Interviewer: The target is a MoaD/ThiS family protein from a Sphingobacteriaceae bacterium: MEDIRIDLYGVLAEIAGKQQLIYSNIKDIHSLKKKVNTNFPEMDAYNYIIAINNMIVHENVQIPLGSSIALMPPFSGG

The starting antibody Fv, with heavy (HC) and light (LC) chains each numbered sequentially, is: VH: EVQLQQSGPGLVKPSQTLSLTCAISGDSFTNTNVDWNWIRQSPSRGLEWLGRTAYRAMWLNDYAVSVKSRITINPDTSKNQFSLQLNSVTPEDTAVYYCARLYIKSRDGEVINLYDVWGQGTMVTVSS VL: QAVVTQPASVSGSPGQSITISCTGTSSKIEQLDGVSWYQQHPGKAPKLIIYETSKRPSGISYRFSGSKSGNTASLTISGLQAEDEANYYCSSDYSPGSFGGGTKVTVL

A model of the two together, with the target as the first chain:
Amino acid sequence: MEDIRIDLYGVLAEIAGKQQLIYSNIKDIHSLKKKVNTNFPEMDAYNYIIAINNMIVHENVQIPLGSSIALMPPFSGG
Amino acid sequence: EVQLQQSGPGLVKPSQTLSLTCAISGDSFTNTNVDWNWIRQSPSRGLEWLGRTAYRAMWLNDYAVSVKSRITINPDTSKNQFSLQLNSVTPEDTAVYYCARLYIKSRDGEVINLYDVWGQGTMVTVSS
Amino acid sequence: QAVVTQPASVSGSPGQSITISCTGTSSKIEQLDGVSWYQQHPGKAPKLIIYETSKRPSGISYRFSGSKSGNTASLTISGLQAEDEANYYCSSDYSPGSFGGGTKVTVL
Repeated sequence: MEDIRIDLYGVLAEIAGKQQLIYSNIKDIHSLKKKVNTNFPEMDAYNYIIAINNMIVHENVQIPLGSSIALMPPFSGG
Repeated sequence: EVQLQQSGPGLVKPSQTLSLTCAISGDSFTNTNVDWNWIRQSPSRGLEWLGRTAYRAMWLNDYAVSVKSRITINPDTSKNQFSLQLNSVTPEDTAVYYCARLYIKSRDGEVINLYDVWGQGTMVTVSS
Repeated sequence: QAVVTQPASVSGSPGQSITISCTGTSSKIEQLDGVSWYQQHPGKAPKLIIYETSKRPSGISYRFSGSKSGNTASLTISGLQAEDEANYYCSSDYSPGSFGGGTKVTVL
């Protein structure tokens, strides 16, 4: 069971109160969003962008083991 | 061996823009396990984080609230450098400015964050 | 607000051991995450001496040790030497951009 590190930027890091999250047993984007939005309901309002291994994803895809994941606001963080 | 080399003027007049550059050697600027930071230090405030830049499918910046209206951090991948611009400076901006790499790793369900490489520092005085 | 606090100064005689504390300040934090410690001599950049609470990077003397209990981390310098006179800063993995206020170590 591999852990996934999720890097947070902009207002998302402010909402979480930290710059990274770690979750286990997350295998796809749908599961990732469900976990994040359950733990941080305020983030759902932002329609945040997800990047896997430096590529923005818009669809439910599998998350390869050892992936780098970032969540960012839909506009430049700032 | 990762090294950070700073450059930029040490004297800036009030109301002007402070500009510094940090050159990176021995690492990829787009490494997803690092953030590239500017930190300053004065006797009254100690170590003060100013902001970061990172590449995660796009260039991302976060800035400290205290300077957010005046600061810009710009990556330049062609030169493997990142810069700091701080507008409308006052004597309160007098400090030693450092660039630093934050190295981020995960182990046993925990995130580990460490500033493992620092630039040599640039003393910047804001004075007429 | 600072996430962690440190004493302003600590002093000791050569050969003694001293301990510097790093304590979480938020009532919302039940336990301090891993801690890093930085040593800074006058005119020099900070240098990482402890990460993950107790691990030493290559080249750092065994005289430096770290530990954590609850929301307090500690840096211990044993066999105190004149060269240990410096400022020491801690940072928690919870908020890496928020350093403690620093502790000046004086060797008497």

Designer: Every structure, gain, loss and neutral effect here is a computational estimate, not a measurement.

Interviewer: The first round is HC Leu60Arg, in CDR-H2. What does it do?

Designer: The leucine rests against target Tyr9 and Met72. Replacing it is predicted to be damaging. Arginine keeps both contacts, reaches target Pro73 and Ser76, and hydrogen-bonds to the backbone of Pro73 and Phe75. Those gains may not repay the cost of putting a charge against a hydrophobic patch.

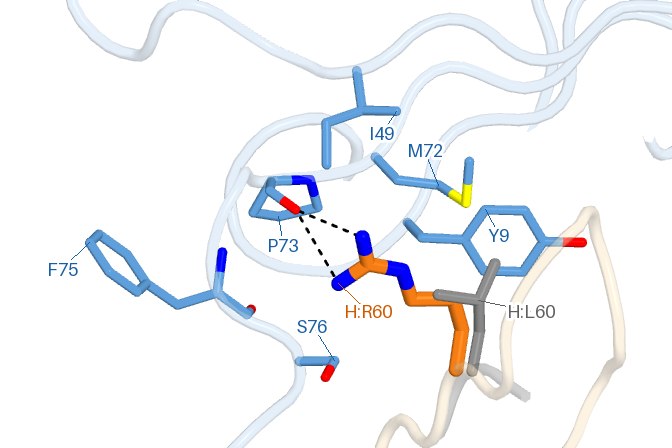
HC Leu60Arg near target Tyr9, Met72 and Pro73, with the old side chain gray, the new one orange and target residues blue. Only one of the repeated predictions is pictured each time, with dashes for its possible hydrogen bonds; only those that persist from model to model count as bonds in the text.

Interviewer: What about HC Ala57Leu, in the same loop?

Designer: The alanine nestles against target Asn54, Met55 and Ile56, its backbone hydrogen-bonding to Asn54. Leucine is predicted to be severely damaging. No reliable binding arrangement emerges, perhaps because this spot only has room for a small side chain.

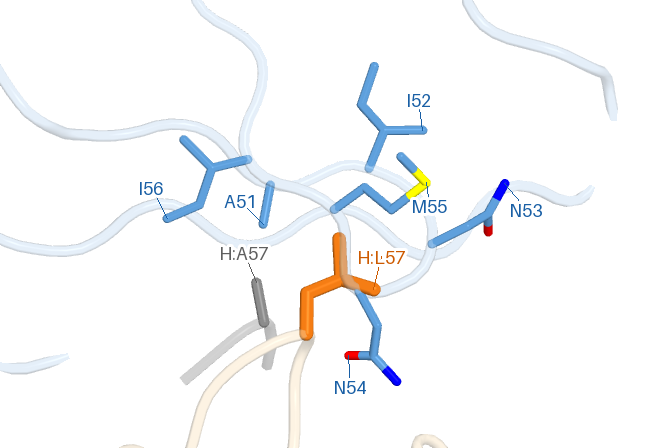
HC Ala57Leu, overlaid on the earlier pose, beside target Asn54, Met55 and Ile56.

Interviewer: And HC Leu60Ile with HC Gly109Asp?

Designer: Leu60 covers target Tyr9 and Met72, while Gly109, in CDR-H3, makes a backbone hydrogen bond to target Asp3. Together they are predicted to be very damaging, and the binder's placement becomes uncertain. Aspartate might repel Asp3, or isoleucine's branching might fit poorly; the pair cannot separate these.

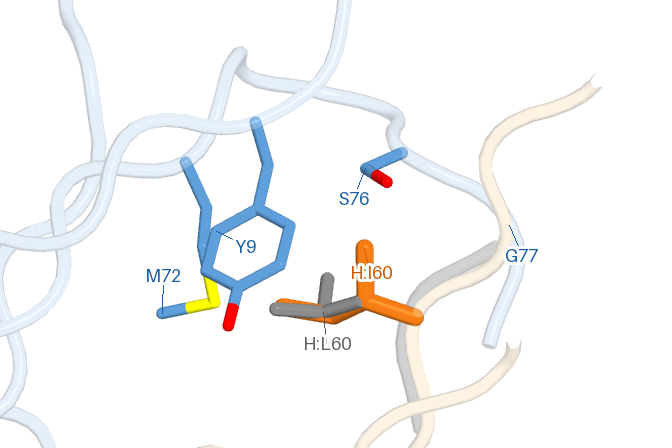
HC Leu60Ile near target Tyr9 and Met72.

Interviewer: How does HC Arg56Gln fare with HC Asp108Gln?

Designer: Arg56 forms a salt bridge with target Asp7, hydrogen-bonds to Tyr9 and lies against Tyr9 and Ala70, though close to the like-charged Arg5. HC Asp108 only grazes target Asp3. The prediction is damaging, with no dependable pose. Losing the salt bridge plausibly outweighs any relief from repulsion, although neither substitution is isolated.

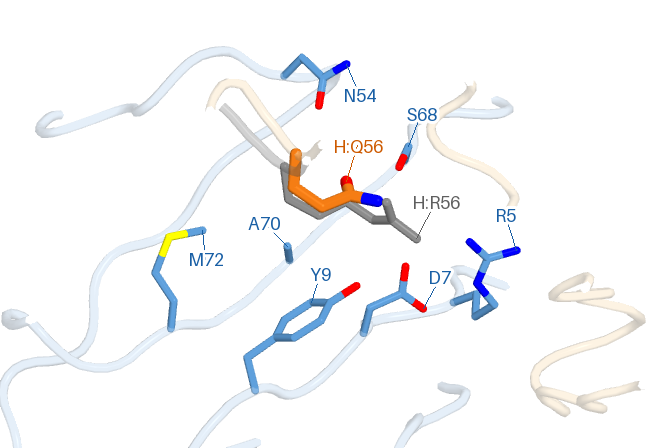
HC Arg56Gln, overlaid on the earlier pose, near target Arg5, Asp7 and Tyr9.

Interviewer: What happens with HC Tyr103Leu and HC Ser106Thr, both in CDR-H3?

Designer: Tyr103 has no consistent target contact, and Ser106 brushes target Arg5 and Ile22. This pair is predicted to be advantageous and becomes the current lead. Thr106 settles against Ile22, and LC Tyr94 now meets target Lys18. Threonine's extra methyl may suit that hydrophobic neighbour, but Leu103, also without steady contact, could contribute by shaping the loop.

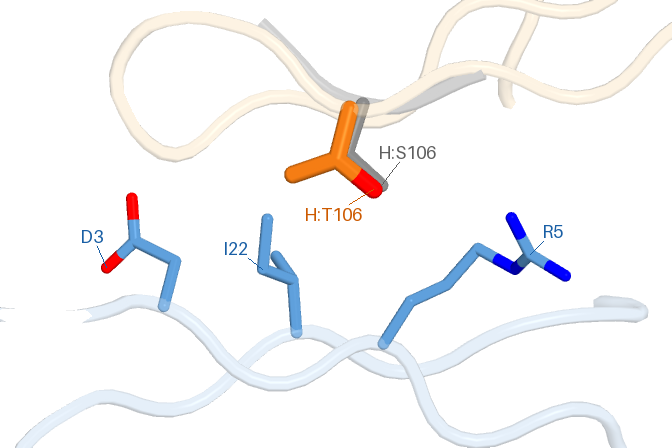
HC Ser106Thr near target Arg5 and Ile22.

Interviewer: On that lead, what does LC Glu30Lys do?

Designer: This CDR-L1 glutamate makes no lasting target contact. The charge reversal is predicted to be tolerated, with essentially no change, and is not kept. Lysine makes none either, which probably explains the indifference.

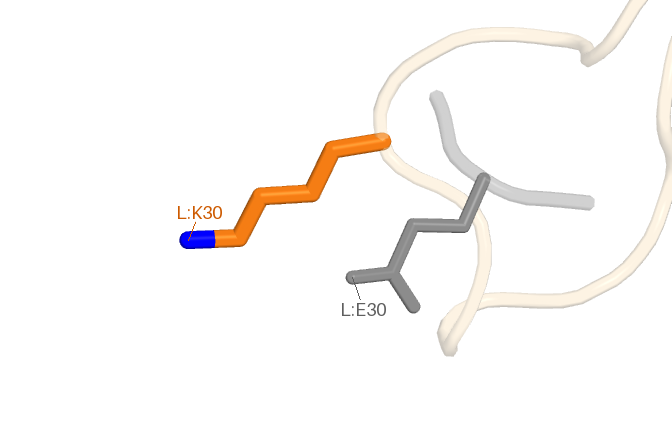
LC Glu30Lys, with the earlier binder overlaid on the new pose and no target residue close enough to draw.

Interviewer: And HC Arg52Ser, in CDR-H2?

Designer: The arginine hydrogen-bonds to the backbone of target Leu8 and leans on Tyr9 and Gln19. Serine is predicted to be highly damaging. The complex has no trustworthy pose, presumably because serine is too short to supply those contacts.

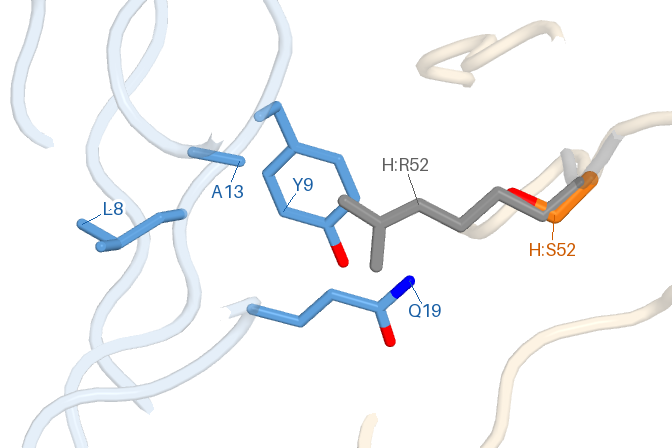
HC Arg52Ser, overlaid on the earlier pose, near target Leu8, Tyr9 and Gln19.

Interviewer: What about HC Gly109Tyr?

Designer: Glycine offers just its backbone bond to target Asp3. Tyrosine is predicted to be damaging. It preserves the bond and adds packing with target Met1 and Asp3, but LC Tyr94 loses target Lys18. The loop may need glycine's flexibility more than extra surface.

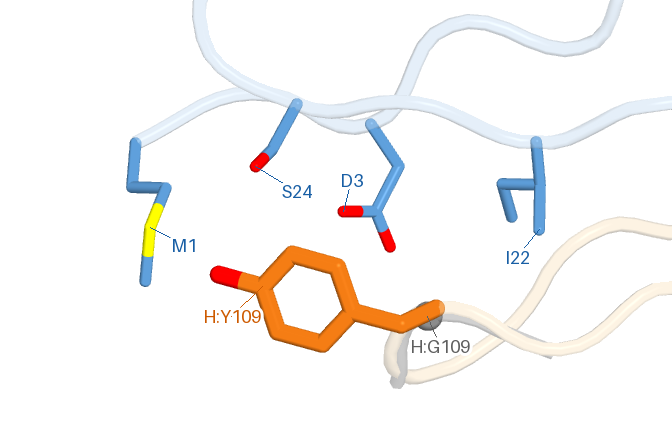
HC Gly109Tyr near target Met1 and Asp3.

Interviewer: And HC Ile104Gln, in the same loop?

Designer: Ile104 lies against target Arg5 and Gln20, with a backbone hydrogen bond to Arg5. The prediction for glutamine is strongly damaging, leaving the binding geometry unresolved. Isoleucine's branched, nonpolar shape probably fits the carbon stretches of those side chains and steadies the backbone.

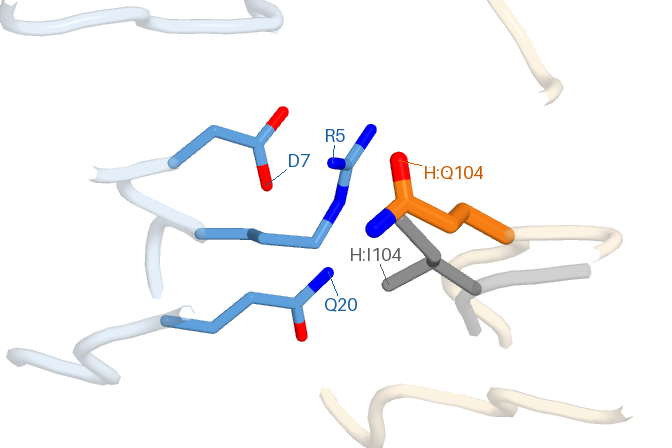
HC Ile104Gln near target Arg5 and Gln20.

Interviewer: How about HC Ala57Thr with HC Thr106Leu?

Designer: Ala57 adjoins target Asn54 through Ile56, and Thr106 touches target Ile22. Enlarging both is predicted to be severely damaging, and no convincing pose results. Crowding at 57 would agree with the earlier leucine there, though Leu106 may share responsibility.

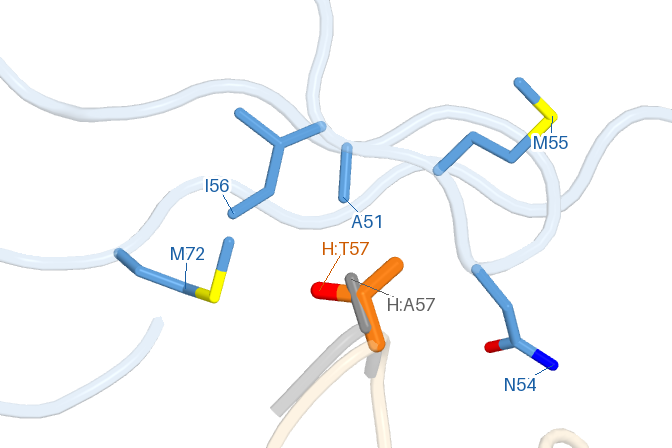
HC Ala57Thr beside target Asn54, Met55 and Ile56.

Interviewer: What does HC Met58Phe do in CDR-H2?

Designer: Methionine contacts target Ile56 and Met72. The swap is predicted to be very damaging. Phenylalanine touches the same pair, but HC Lys68 loses a salt bridge to target Glu14, and LC Tyr94 leaves target Lys18. A rigid ring may fit less well than flexible methionine; the local contacts alone don't explain so large a drop.

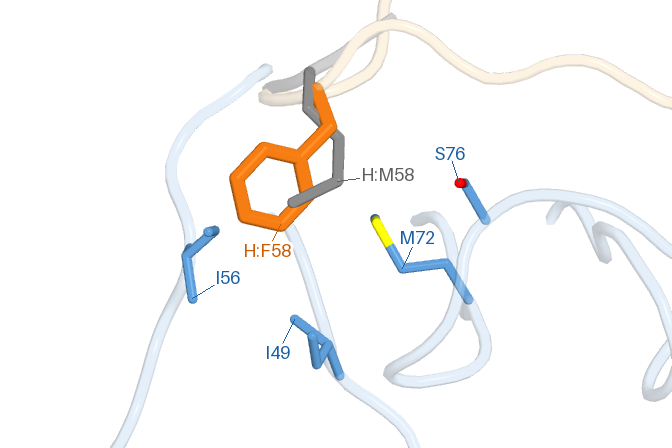
HC Met58Phe near target Ile56 and Met72.

Interviewer: And HC Trp59Val with HC Thr106Asp?

Designer: Trp59, in CDR-H2, has no regular target contact, while Thr106 rests on target Ile22. This combination is predicted to be highly damaging, with no reliable placement. Aspartate would put a charge beside Ile22 and near target Asp3, a plausible but unisolated cause.

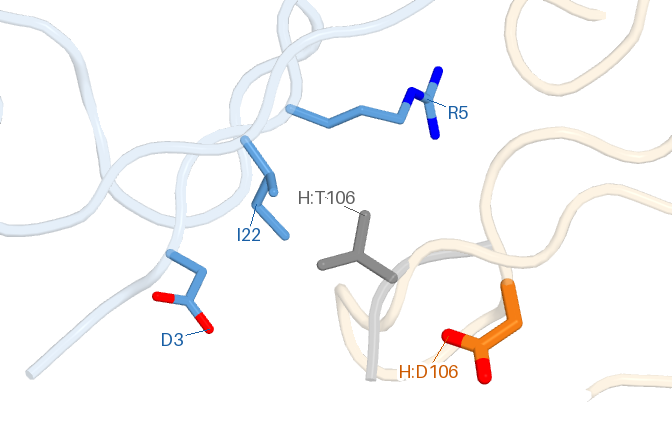
HC Thr106Asp, overlaid on the earlier pose, near target Asp3, Arg5 and Ile22.

Interviewer: What of HC Thr106Ile with HC Glu110Lys?

Designer: Both original residues meet target Ile22, the glutamate only faintly. The pair is predicted to be damaging. Ile106 contacts target Arg5 as well as Ile22, while Lys110 holds no steady contact. Either extra bulk or the reversed charge could be responsible.

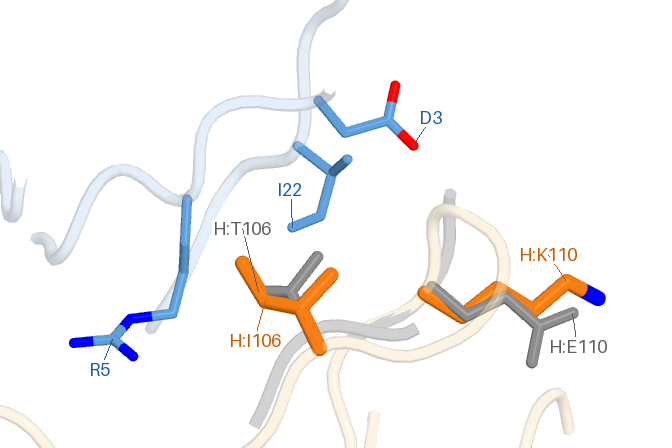
HC Thr106Ile and HC Glu110Lys near target Asp3, Arg5 and Ile22.

Interviewer: What about LC Ser95Leu, in CDR-L3?

Designer: Serine has no stable target contact. Leucine is predicted to be advantageous and joins the current lead. It reaches target Gly17, whose lack of a side chain probably leaves room for nonpolar packing. The gain comes despite losing the salt bridge between HC Lys68 and target Glu14, so that bridge seems dispensable.

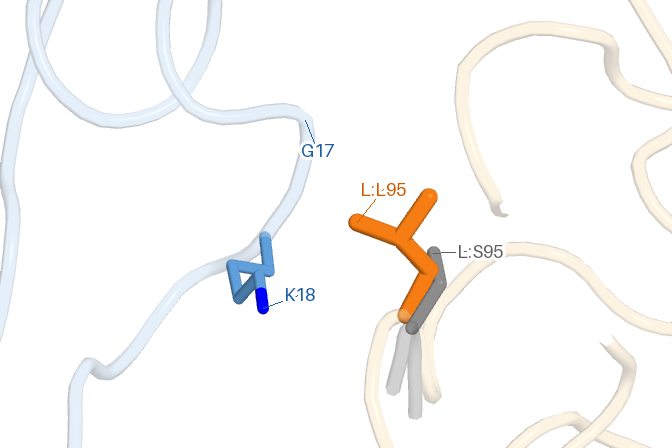
LC Ser95Leu near target Gly17 and Lys18.

Interviewer: And HC Trp59Val with HC Lys105Met?

Designer: Neither Trp59 nor CDR-H3's Lys105 consistently touches the target. The prediction is advantageous, and both enter the current lead. The replacements make no steady contact either, but LC Tyr94 gains a backbone-to-backbone hydrogen bond with target Gln19. The effect looks indirect and cannot be assigned to one substitution. Val59's presence here also points toward Asp106 as the problem in their earlier pairing.

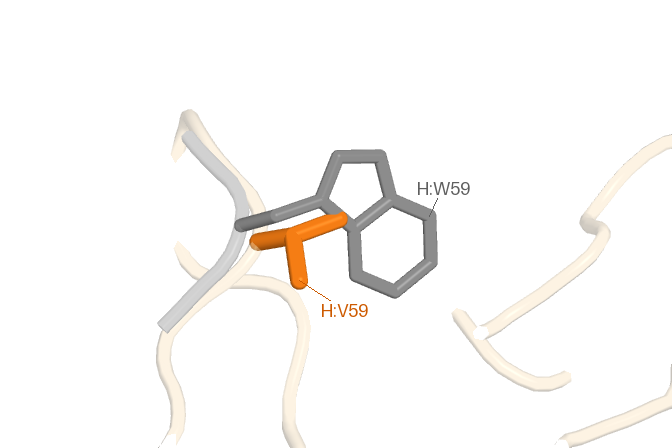
HC Trp59Val, with no target residue close enough to draw.

Interviewer: How does HC Asp35Lys fare with HC Ile104Leu?

Designer: Asp35, in CDR-H1, hydrogen-bonds to target Tyr9, and Ile104 engages target Arg5 and Gln20. Changing both is predicted to be severely damaging. The binder shifts: Lys35 merely skims target Tyr9, Gln19 and Gln20, Leu104 keeps only its packing with Arg5, and HC Arg52 loses target Leu8, Tyr9 and Gln19. Lysine cannot accept aspartate's hydrogen bond and may repel Arg52, but leucine's different shape could matter too.

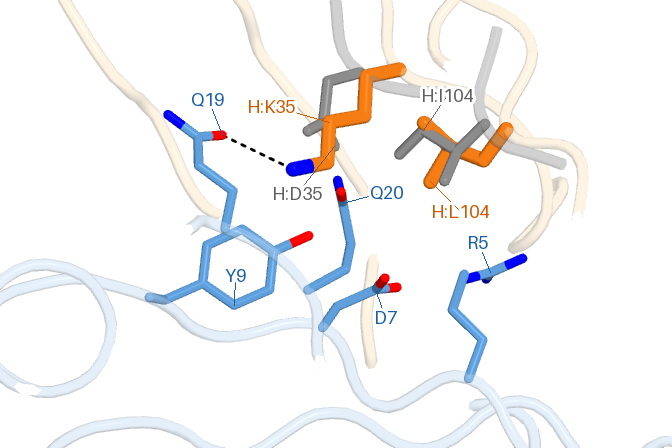
HC Asp35Lys and HC Ile104Leu near target Arg5, Tyr9, Gln19 and Gln20.

Interviewer: Which design comes out best overall?

Designer: The one carrying HC Trp59Val, Tyr103Leu, Lys105Met and Ser106Thr, plus LC Ser95Leu. It is predicted to be far better than the start, with a confidently modelled interface: VH: EVQLQQSGPGLVKPSQTLSLTCAISGDSFTNTNVDWNWIRQSPSRGLEWLGRTAYRAMVLNDYAVSVKSRITINPDTSKNQFSLQLNSVTPEDTAVYYCARLLIMTRDGEVINLYDVWGQGTMVTVSS VL: QAVVTQPASVSGSPGQSITISCTGTSSKIEQLDGVSWYQQHPGKAPKLIIYETSKRPSGISYRFSGSKSGNTASLTISGLQAEDEANYYCSSDYLPGSFGGGTKVTVL

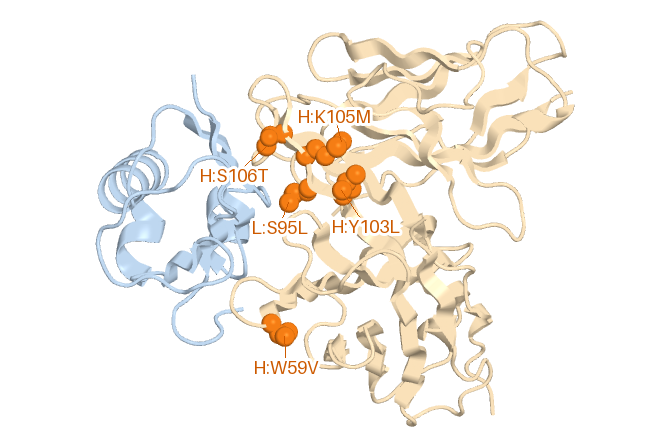
The final complex, with the target pale blue, the binder pale orange and side chains differing from the start as orange spheres.

Interviewer: What does this target want from a binder?

Designer: The predictions favor preserving the contacts around target Tyr9: HC Asp35 for hydrogen bonding, Arg52 reaching the Leu8 backbone, and Arg56 pairing with Asp7. Next to them, they favor a small HC Ala57 by target Asn54, with flexible Met58 and nonpolar Leu60 over target Met72. Along the target's Asp3, Arg5, Gln20 and Ile22, they favor branched HC Ile104, modestly sized Thr106 and Gly109.

The predicted gains come at the margins, from LC Leu95 against target Gly17 and from combinations that include loop residues with no direct contact. The things to avoid are extra bulk at HC 57, 58 and 109, charge against hydrophobic patches, and removal of the anchoring arginines. Added contacts alone do not guarantee better predicted binding.